# Side-chain replacements in a minibinder for a CarD-like domain

The target was the CarD-like/TRCF RNAP-interacting domain-containing protein from a Chloroflexota bacterium.

Target sequence: MMQFKVGDYVVHFSYGPGQIVNLEKKQLFGGEARLYYEIMTPKNAVWVPVEPGAKSTLRSVTSKSDLSTYRQILKSKPTTLSKEHRVRHLELTDRLKNGSFQILCEVVRDLTAHGWSKPLSDVDAALLRRVYDNVCQEWSITANITIVEANKYIGALLSEAKQAHKDSS

Starting binder sequence: MDRVYAAYDKRTGKLKLAVLIDYDDLPVVVYREIDASDPAAIAAFLDTFSAPDARRLREAIRRL

Folding the sequences together gives this model.
Amino acid sequence: MMQFKVGDYVVHFSYGPGQIVNLEKKQLFGGEARLYYEIMTPKNAVWVPVEPGAKSTLRSVTSKSDLSTYRQILKSKPTTLSKEHRVRHLELTDRLKNGSFQILCEVVRDLTAHGWSKPLSDVDAALLRRVYDNVCQEWSITANITIVEANKYIGALLSEAKQAHKDSS
Amino acid sequence: MDRVYAAYDKRTGKLKLAVLIDYDDLPVVVYREIDASDPAAIAAFLDTFSAPDARRLREAIRRL
């Protein structure tokens, strides 16, 4: 029984959100013919083998009914990240390895807050940009809004959290 | 073992480019068709891969 079907919106842990547009048996690079999902992301087509199940590389986009939970996570008090660059990077990359949408939102919240007192390092800023873009892309699909609208909405939530932090200090 | 693919379609003027990426024994293929006369799009696609894969794909394109 296949996990996904044509039309499904999925998230590839490396290539981000996309839509399955085809299911096709292909013989690639001289190997045995295998069944592949064809996933269209904003940048590329990605072909993922159906077997041995896509559990390690694909998940469904988050459900619309869960968005209120993720809104609250983005607004909630951030977790303090390690001041040690190497420790922080290892922790964040480990959390993101097969990260759920909840983990992506938590990382956006925490990294954004890490930069409130002083500018983020180039490595941290690049990581935040990548995860932030993935959150906005998935949110836009799930809420059925434009990517511009999602960016504006999530940016407003983070600004609100920053103001709440200032008011409590 | 071939990790890259490049072909040119004379009828459409497009390059058909693919790279095999191996994620913990779950191979993924990244594929694009790019206008052969668009060097910026070709460079942008190459930049999404590791240096060895980009080099292999660039060489495959050159041999066309």

All structures and binding effects described here were computed rather than measured.

Variant 1. Replacing Y with I at position 31 of the starting design, the first parent sequence, gave a weaker predicted binder. Y31, in the binder's third strand, had packed against target A45 and shared a backbone hydrogen bond with it. The variant could not be placed reliably on the target. Isoleucine retains the same backbone groups, so the aromatic side chain probably mattered.

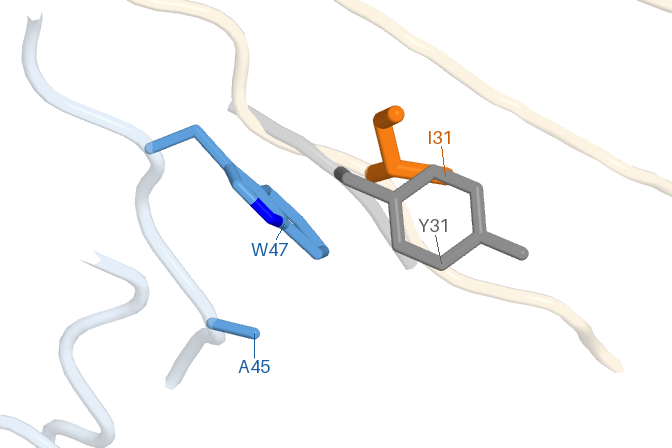
Y to I at position 31 near target A45 and W47, with the old side chain gray, the new one orange and target residues blue. Throughout, dashed lines are the polar contacts of just the one model drawn; the text goes by what most predictions agree on, which may be fewer bonds.

Variant 2. Versus the parent sequence, L to F at position 26 was predicted to bind about equally well. In the third strand, leucine had only grazed target S56 and T57, whereas phenylalanine rested against both and target K55. The added contact brought no evident benefit, and leucine stayed.

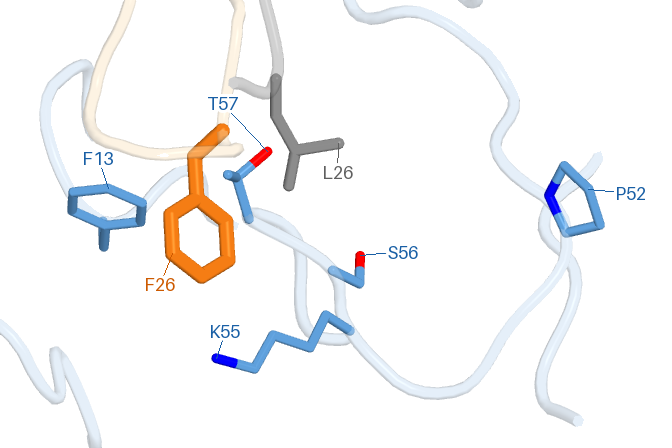
L to F at position 26, with target K55, S56 and T57.

Variant 3. Y to H at position 23 favored predicted binding and was carried forward. This second-strand tyrosine had hydrogen-bonded to target S14 and Y15 while packing against Y15. Histidine kept both interactions with Y15 but lost the bond to S14. The smaller polar ring may have fitted better, though the contacts alone did not explain the gain.

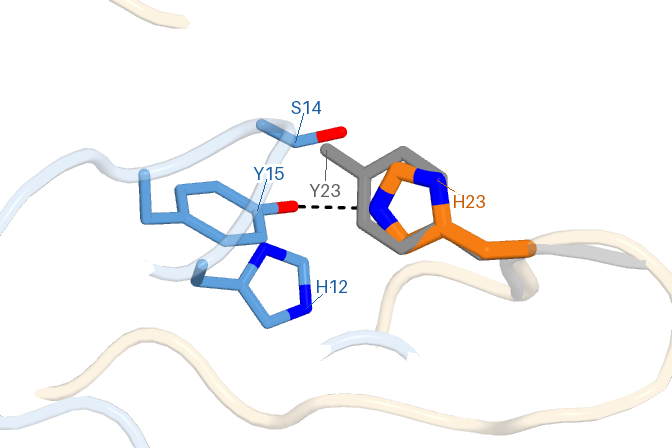
Y to H at position 23, with target H12, S14 and Y15.

Variant 4. With V to A at position 30, the parent sequence became a far weaker predicted binder. This third-strand valine had lain against target Y15 and N44, and without it no dependable binding arrangement emerged. Removing two methyl groups probably left a gap beside the target's tyrosine ring.

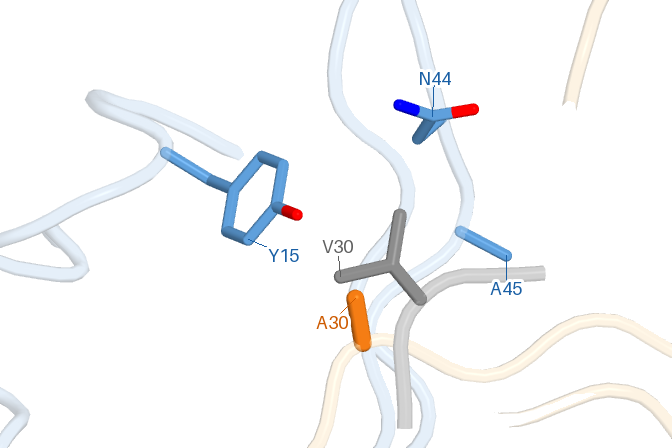
V to A at position 30, with target Y15, N44 and A45.

Variant 5. Combining V to W at position 4, P to Y at position 27 and F to Y at position 45 gave a much weaker binder in the model. Binder V4, in the first strand, had skimmed target F29. P27, in the third, had packed against target R34 and P49, and F45, in the first helix, against target N44. All three grew larger, so crowding was plausible, but the modelled complex was too uncertain to identify a cause.

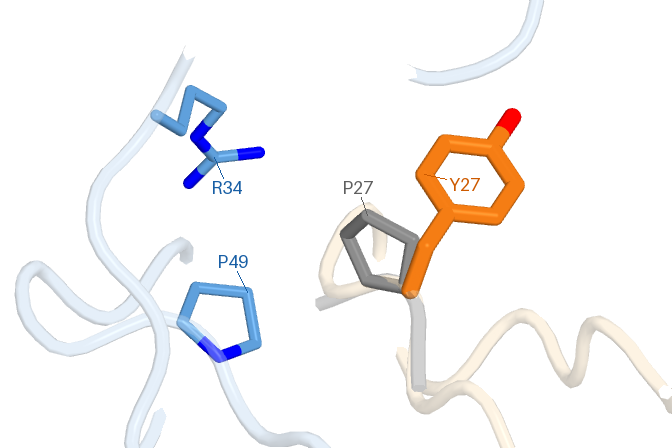
P to Y at position 27, with target R34 and P49.

Variant 6. Applied to the parent sequence, A to D at position 44 strongly favored predicted binding and was kept. Alanine, in the first helix, had made no lasting target contact, whereas aspartate formed a salt bridge with target K43. Binder R32 also gained packing with K43 and a hydrogen bond to target N44, and binder T48 met target Y15, although binder V28 left target V48. Pairing opposite charges probably helped settle the binder against this target loop.

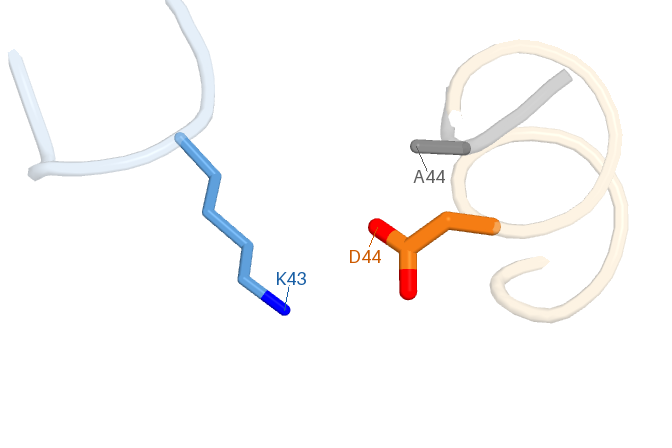
A to D at position 44, with target K43.

Variant 7. V to A at position 28 made the parent sequence a far weaker predicted binder. The third-strand valine had by then been packing against target Y15, while alanine only brushed target H12, V46, W47 and V48. Nearby, binder L26 moved from target E51 to T57, and binder P27 lost target R34. Alanine was probably too short to support this part of the interface.

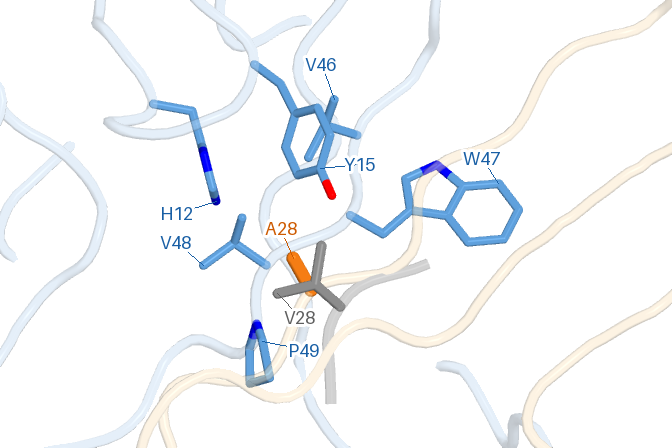
V to A at position 28, with target H12, Y15, V46, W47 and V48.

Variant 8. Versus the parent sequence, H to A at position 23 with P to A at position 27 was expected to bind much more weakly. Position 23 lost its hydrogen bond to target Y15, and position 27 traded packing on target R34 and P49 for glancing contact with W47 and P49. Binder L26 and R32 also lost packing, and the salt bridge to target K43 disappeared. Either replacement could have been responsible.

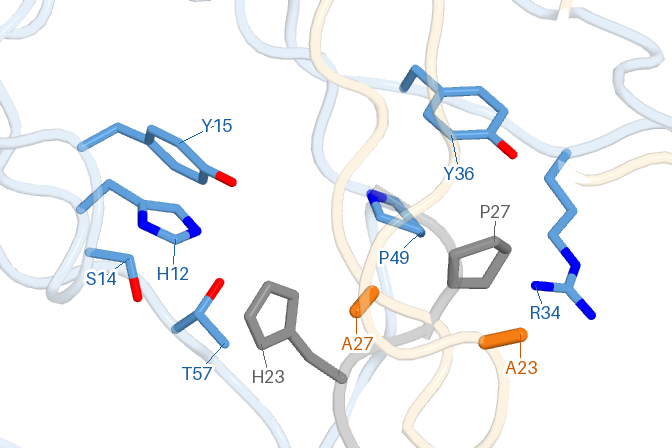
H to A at position 23 and P to A at position 27, with target Y15, R34 and P49.

Variant 9. Together, H to F at position 23, P to E at position 27 and V to I at position 29 strongly disfavored predicted binding. No trustworthy complex emerged. Phenylalanine could not supply histidine's hydrogen bond to target Y15, and glutamate removed the proline ring beside target R34 and P49. Isoleucine enlarged a third-strand residue that had packed against target L28, F29 and W47 and formed a backbone hydrogen bond with W47. These effects could not be separated.

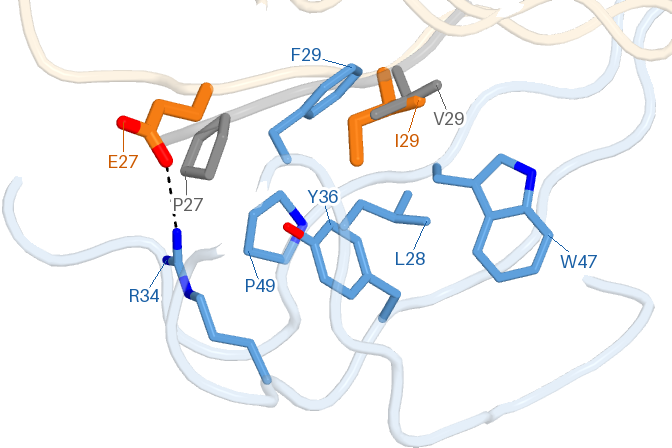
V to I at position 29 and P to E at position 27, with target L28, F29, R34, W47 and P49.

Variant 10. R to K at position 3, I to V at position 21 and D to T at position 53 gave a stronger predicted binder, which became the parent sequence. In the first strand, lysine packed against target F29, which arginine had scarcely reached. Second-strand position 21 still only grazed target Y15, and position 53, in the second helix, remained out of steady contact. Binder L26 lost target K55, and binder P27 lost target P49. No single replacement could be credited.

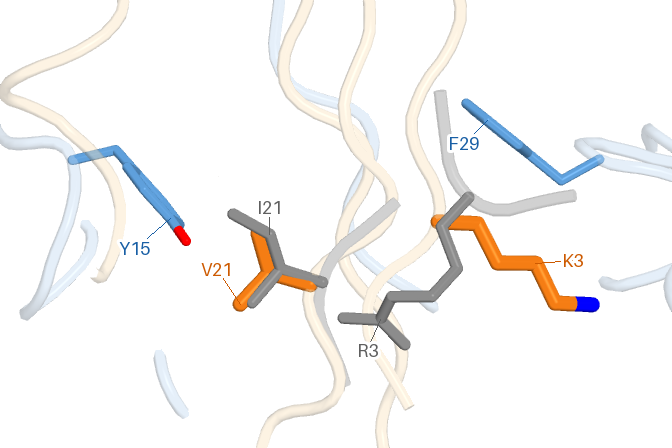
R to K at position 3 and I to V at position 21, with target Y15 and F29.

Variant 11. Versus the parent sequence, K to Y at position 3 was an equally good predicted binder, and lysine was retained. Tyrosine also packed against target F29, but binder Y5 and A18 lost that contact, and binder P27 lost target R34. Meanwhile, binder L20 reached target L28, and binder D25 gained a backbone hydrogen bond with R34. The gains and losses may have cancelled.

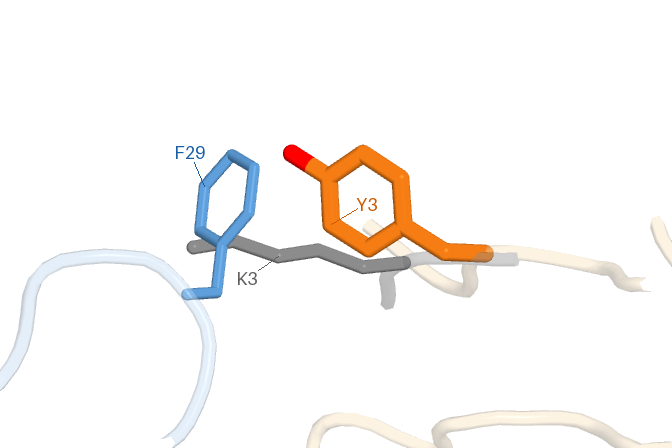
K to Y at position 3, with target F29.

Variant 12. Jointly, V to L at position 30, Y to G at position 31 and D to Y at position 44 strongly disfavored computed binding. Leucine kept target Y15 but lost N44. Glycine preserved the backbone bond to target A45 but gave up packing on A45 and W47. Tyrosine exchanged the salt bridge with target K43 for packing and a backbone hydrogen bond. Binder F45 met target N44, but binder R32 lost both K43 and N44. Any of these losses could have contributed.

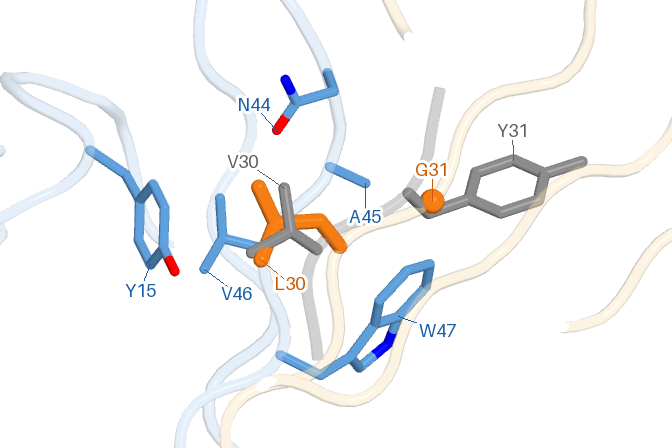
V to L at position 30 and Y to G at position 31, with target Y15, N44, A45 and W47.

Variant 13. L to Q at position 20 with D to F at position 22 gave a stronger predicted binder, and both second-strand replacements were carried forward. Glutamine packed against target F29 as leucine had, and neither residue at position 22 held a target contact. Binder H23 gained packing with target H12, and binder P27 regained target P49. The benefit may have been indirect, and could not be assigned to either replacement.

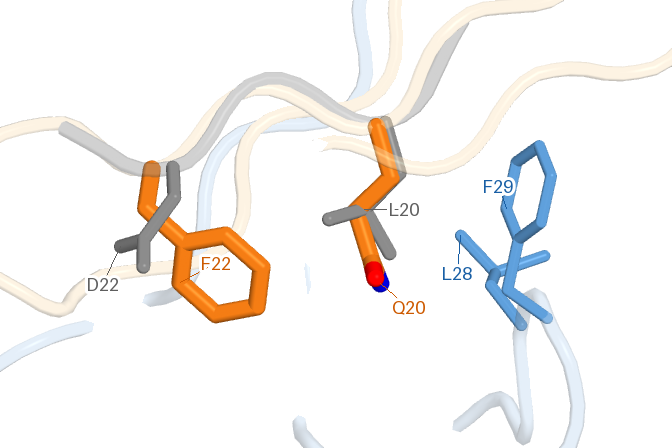
L to Q at position 20 and D to F at position 22, with target L28 and F29.

Variant 14. Versus the parent sequence, V to N at position 28 with D to E at position 44 was predicted to bind about as well, and was not kept. Asparagine exchanged packing on target Y15 for a hydrogen bond to target H12. Glutamate maintained the salt bridge with target K43, and binder H23 reached target T57. The new polar contact may have compensated for the lost packing in a way alanine could not.

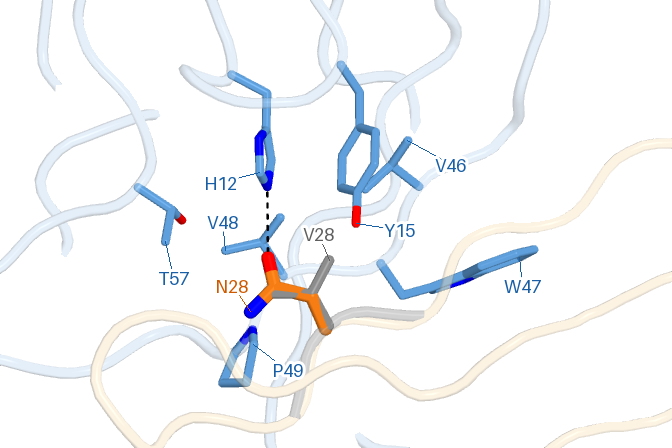
V to N at position 28, with target H12, Y15 and T57.

Variant 15. V to Y at position 19 with V to I at position 30 strongly disfavored predicted binding. Second-strand position 19 made only marginal contact with target F29 before and after. Isoleucine kept target Y15 and N44 but lost V46. Binder V28 lost target Y15, and binder R32 lost its hydrogen bonds to target K43 and N44. Extra bulk at position 30 may have displaced its neighbors, although the tyrosine could also have been responsible.

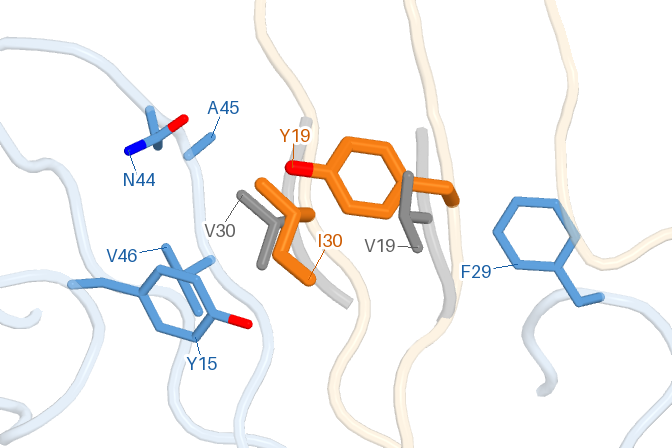
V to I at position 30 and V to Y at position 19, with target Y15, F29, N44 and V46.

Variant 16. With K to A at position 3, the parent sequence was an equally effective predicted binder, and lysine stayed. Alanine still packed against target F29. Since lysine, tyrosine and alanine performed alike, this contact apparently needed neither a charge nor a long side chain.

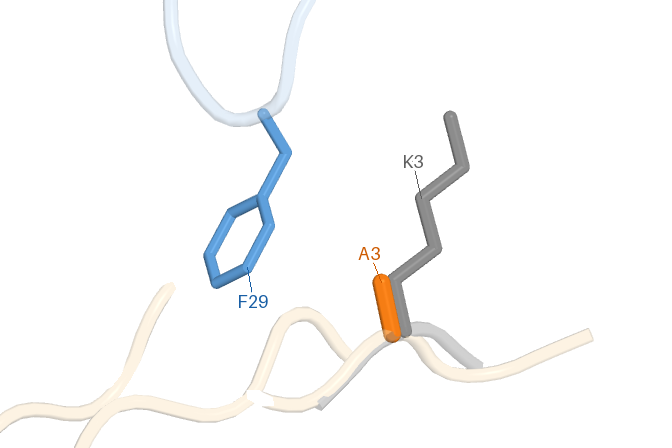
K to A at position 3, with target F29.

The best design was variant 13, predicted to bind far better than the start, with a confidently modelled interface. It carried K3, Q20, V21, F22, H23, D44 and T53 as replacements.

Final binder sequence: MDKVYAAYDKRTGKLKLAVQVFHDDLPVVVYREIDASDPAAIADFLDTFSAPTARRLREAIRRL

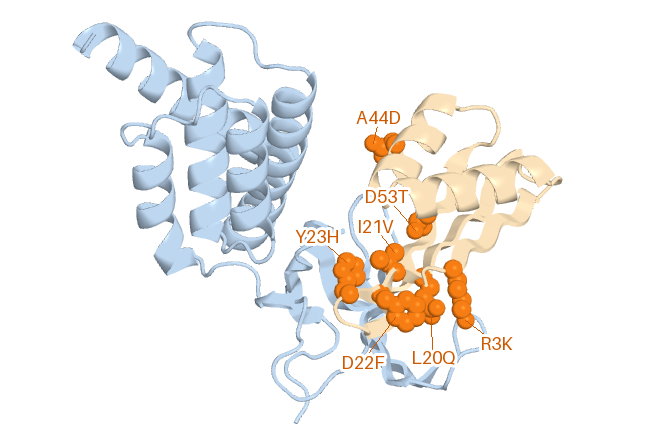
The final complex, with the target pale blue, the binder pale orange and side chains differing from the start as orange spheres.

For this target, the predictions favored a binder strand paired through the backbones of V29 and Y31 with target W47 and A45. Along that strand, they favored tyrosine at position 31 and valine at position 30, against target Y15, N44 and V46. Position 28 suited valine, or asparagine when tested alongside E44. Binder P27 and V29 also made central contacts, but were only replaced in combinations, all unfavorable.

On either side, the predictions favored histidine at binder position 23, bonded to target Y15, and an acidic residue at position 44 facing target K43, with binder R32 engaging the same loop. Positions 3 and 26 tolerated the alternatives tried. The predictions argued against alanine at positions 28 and 30 and isoleucine at position 31 and, less certainly, against enlarging position 30, removing P27 or giving up the salt bridge.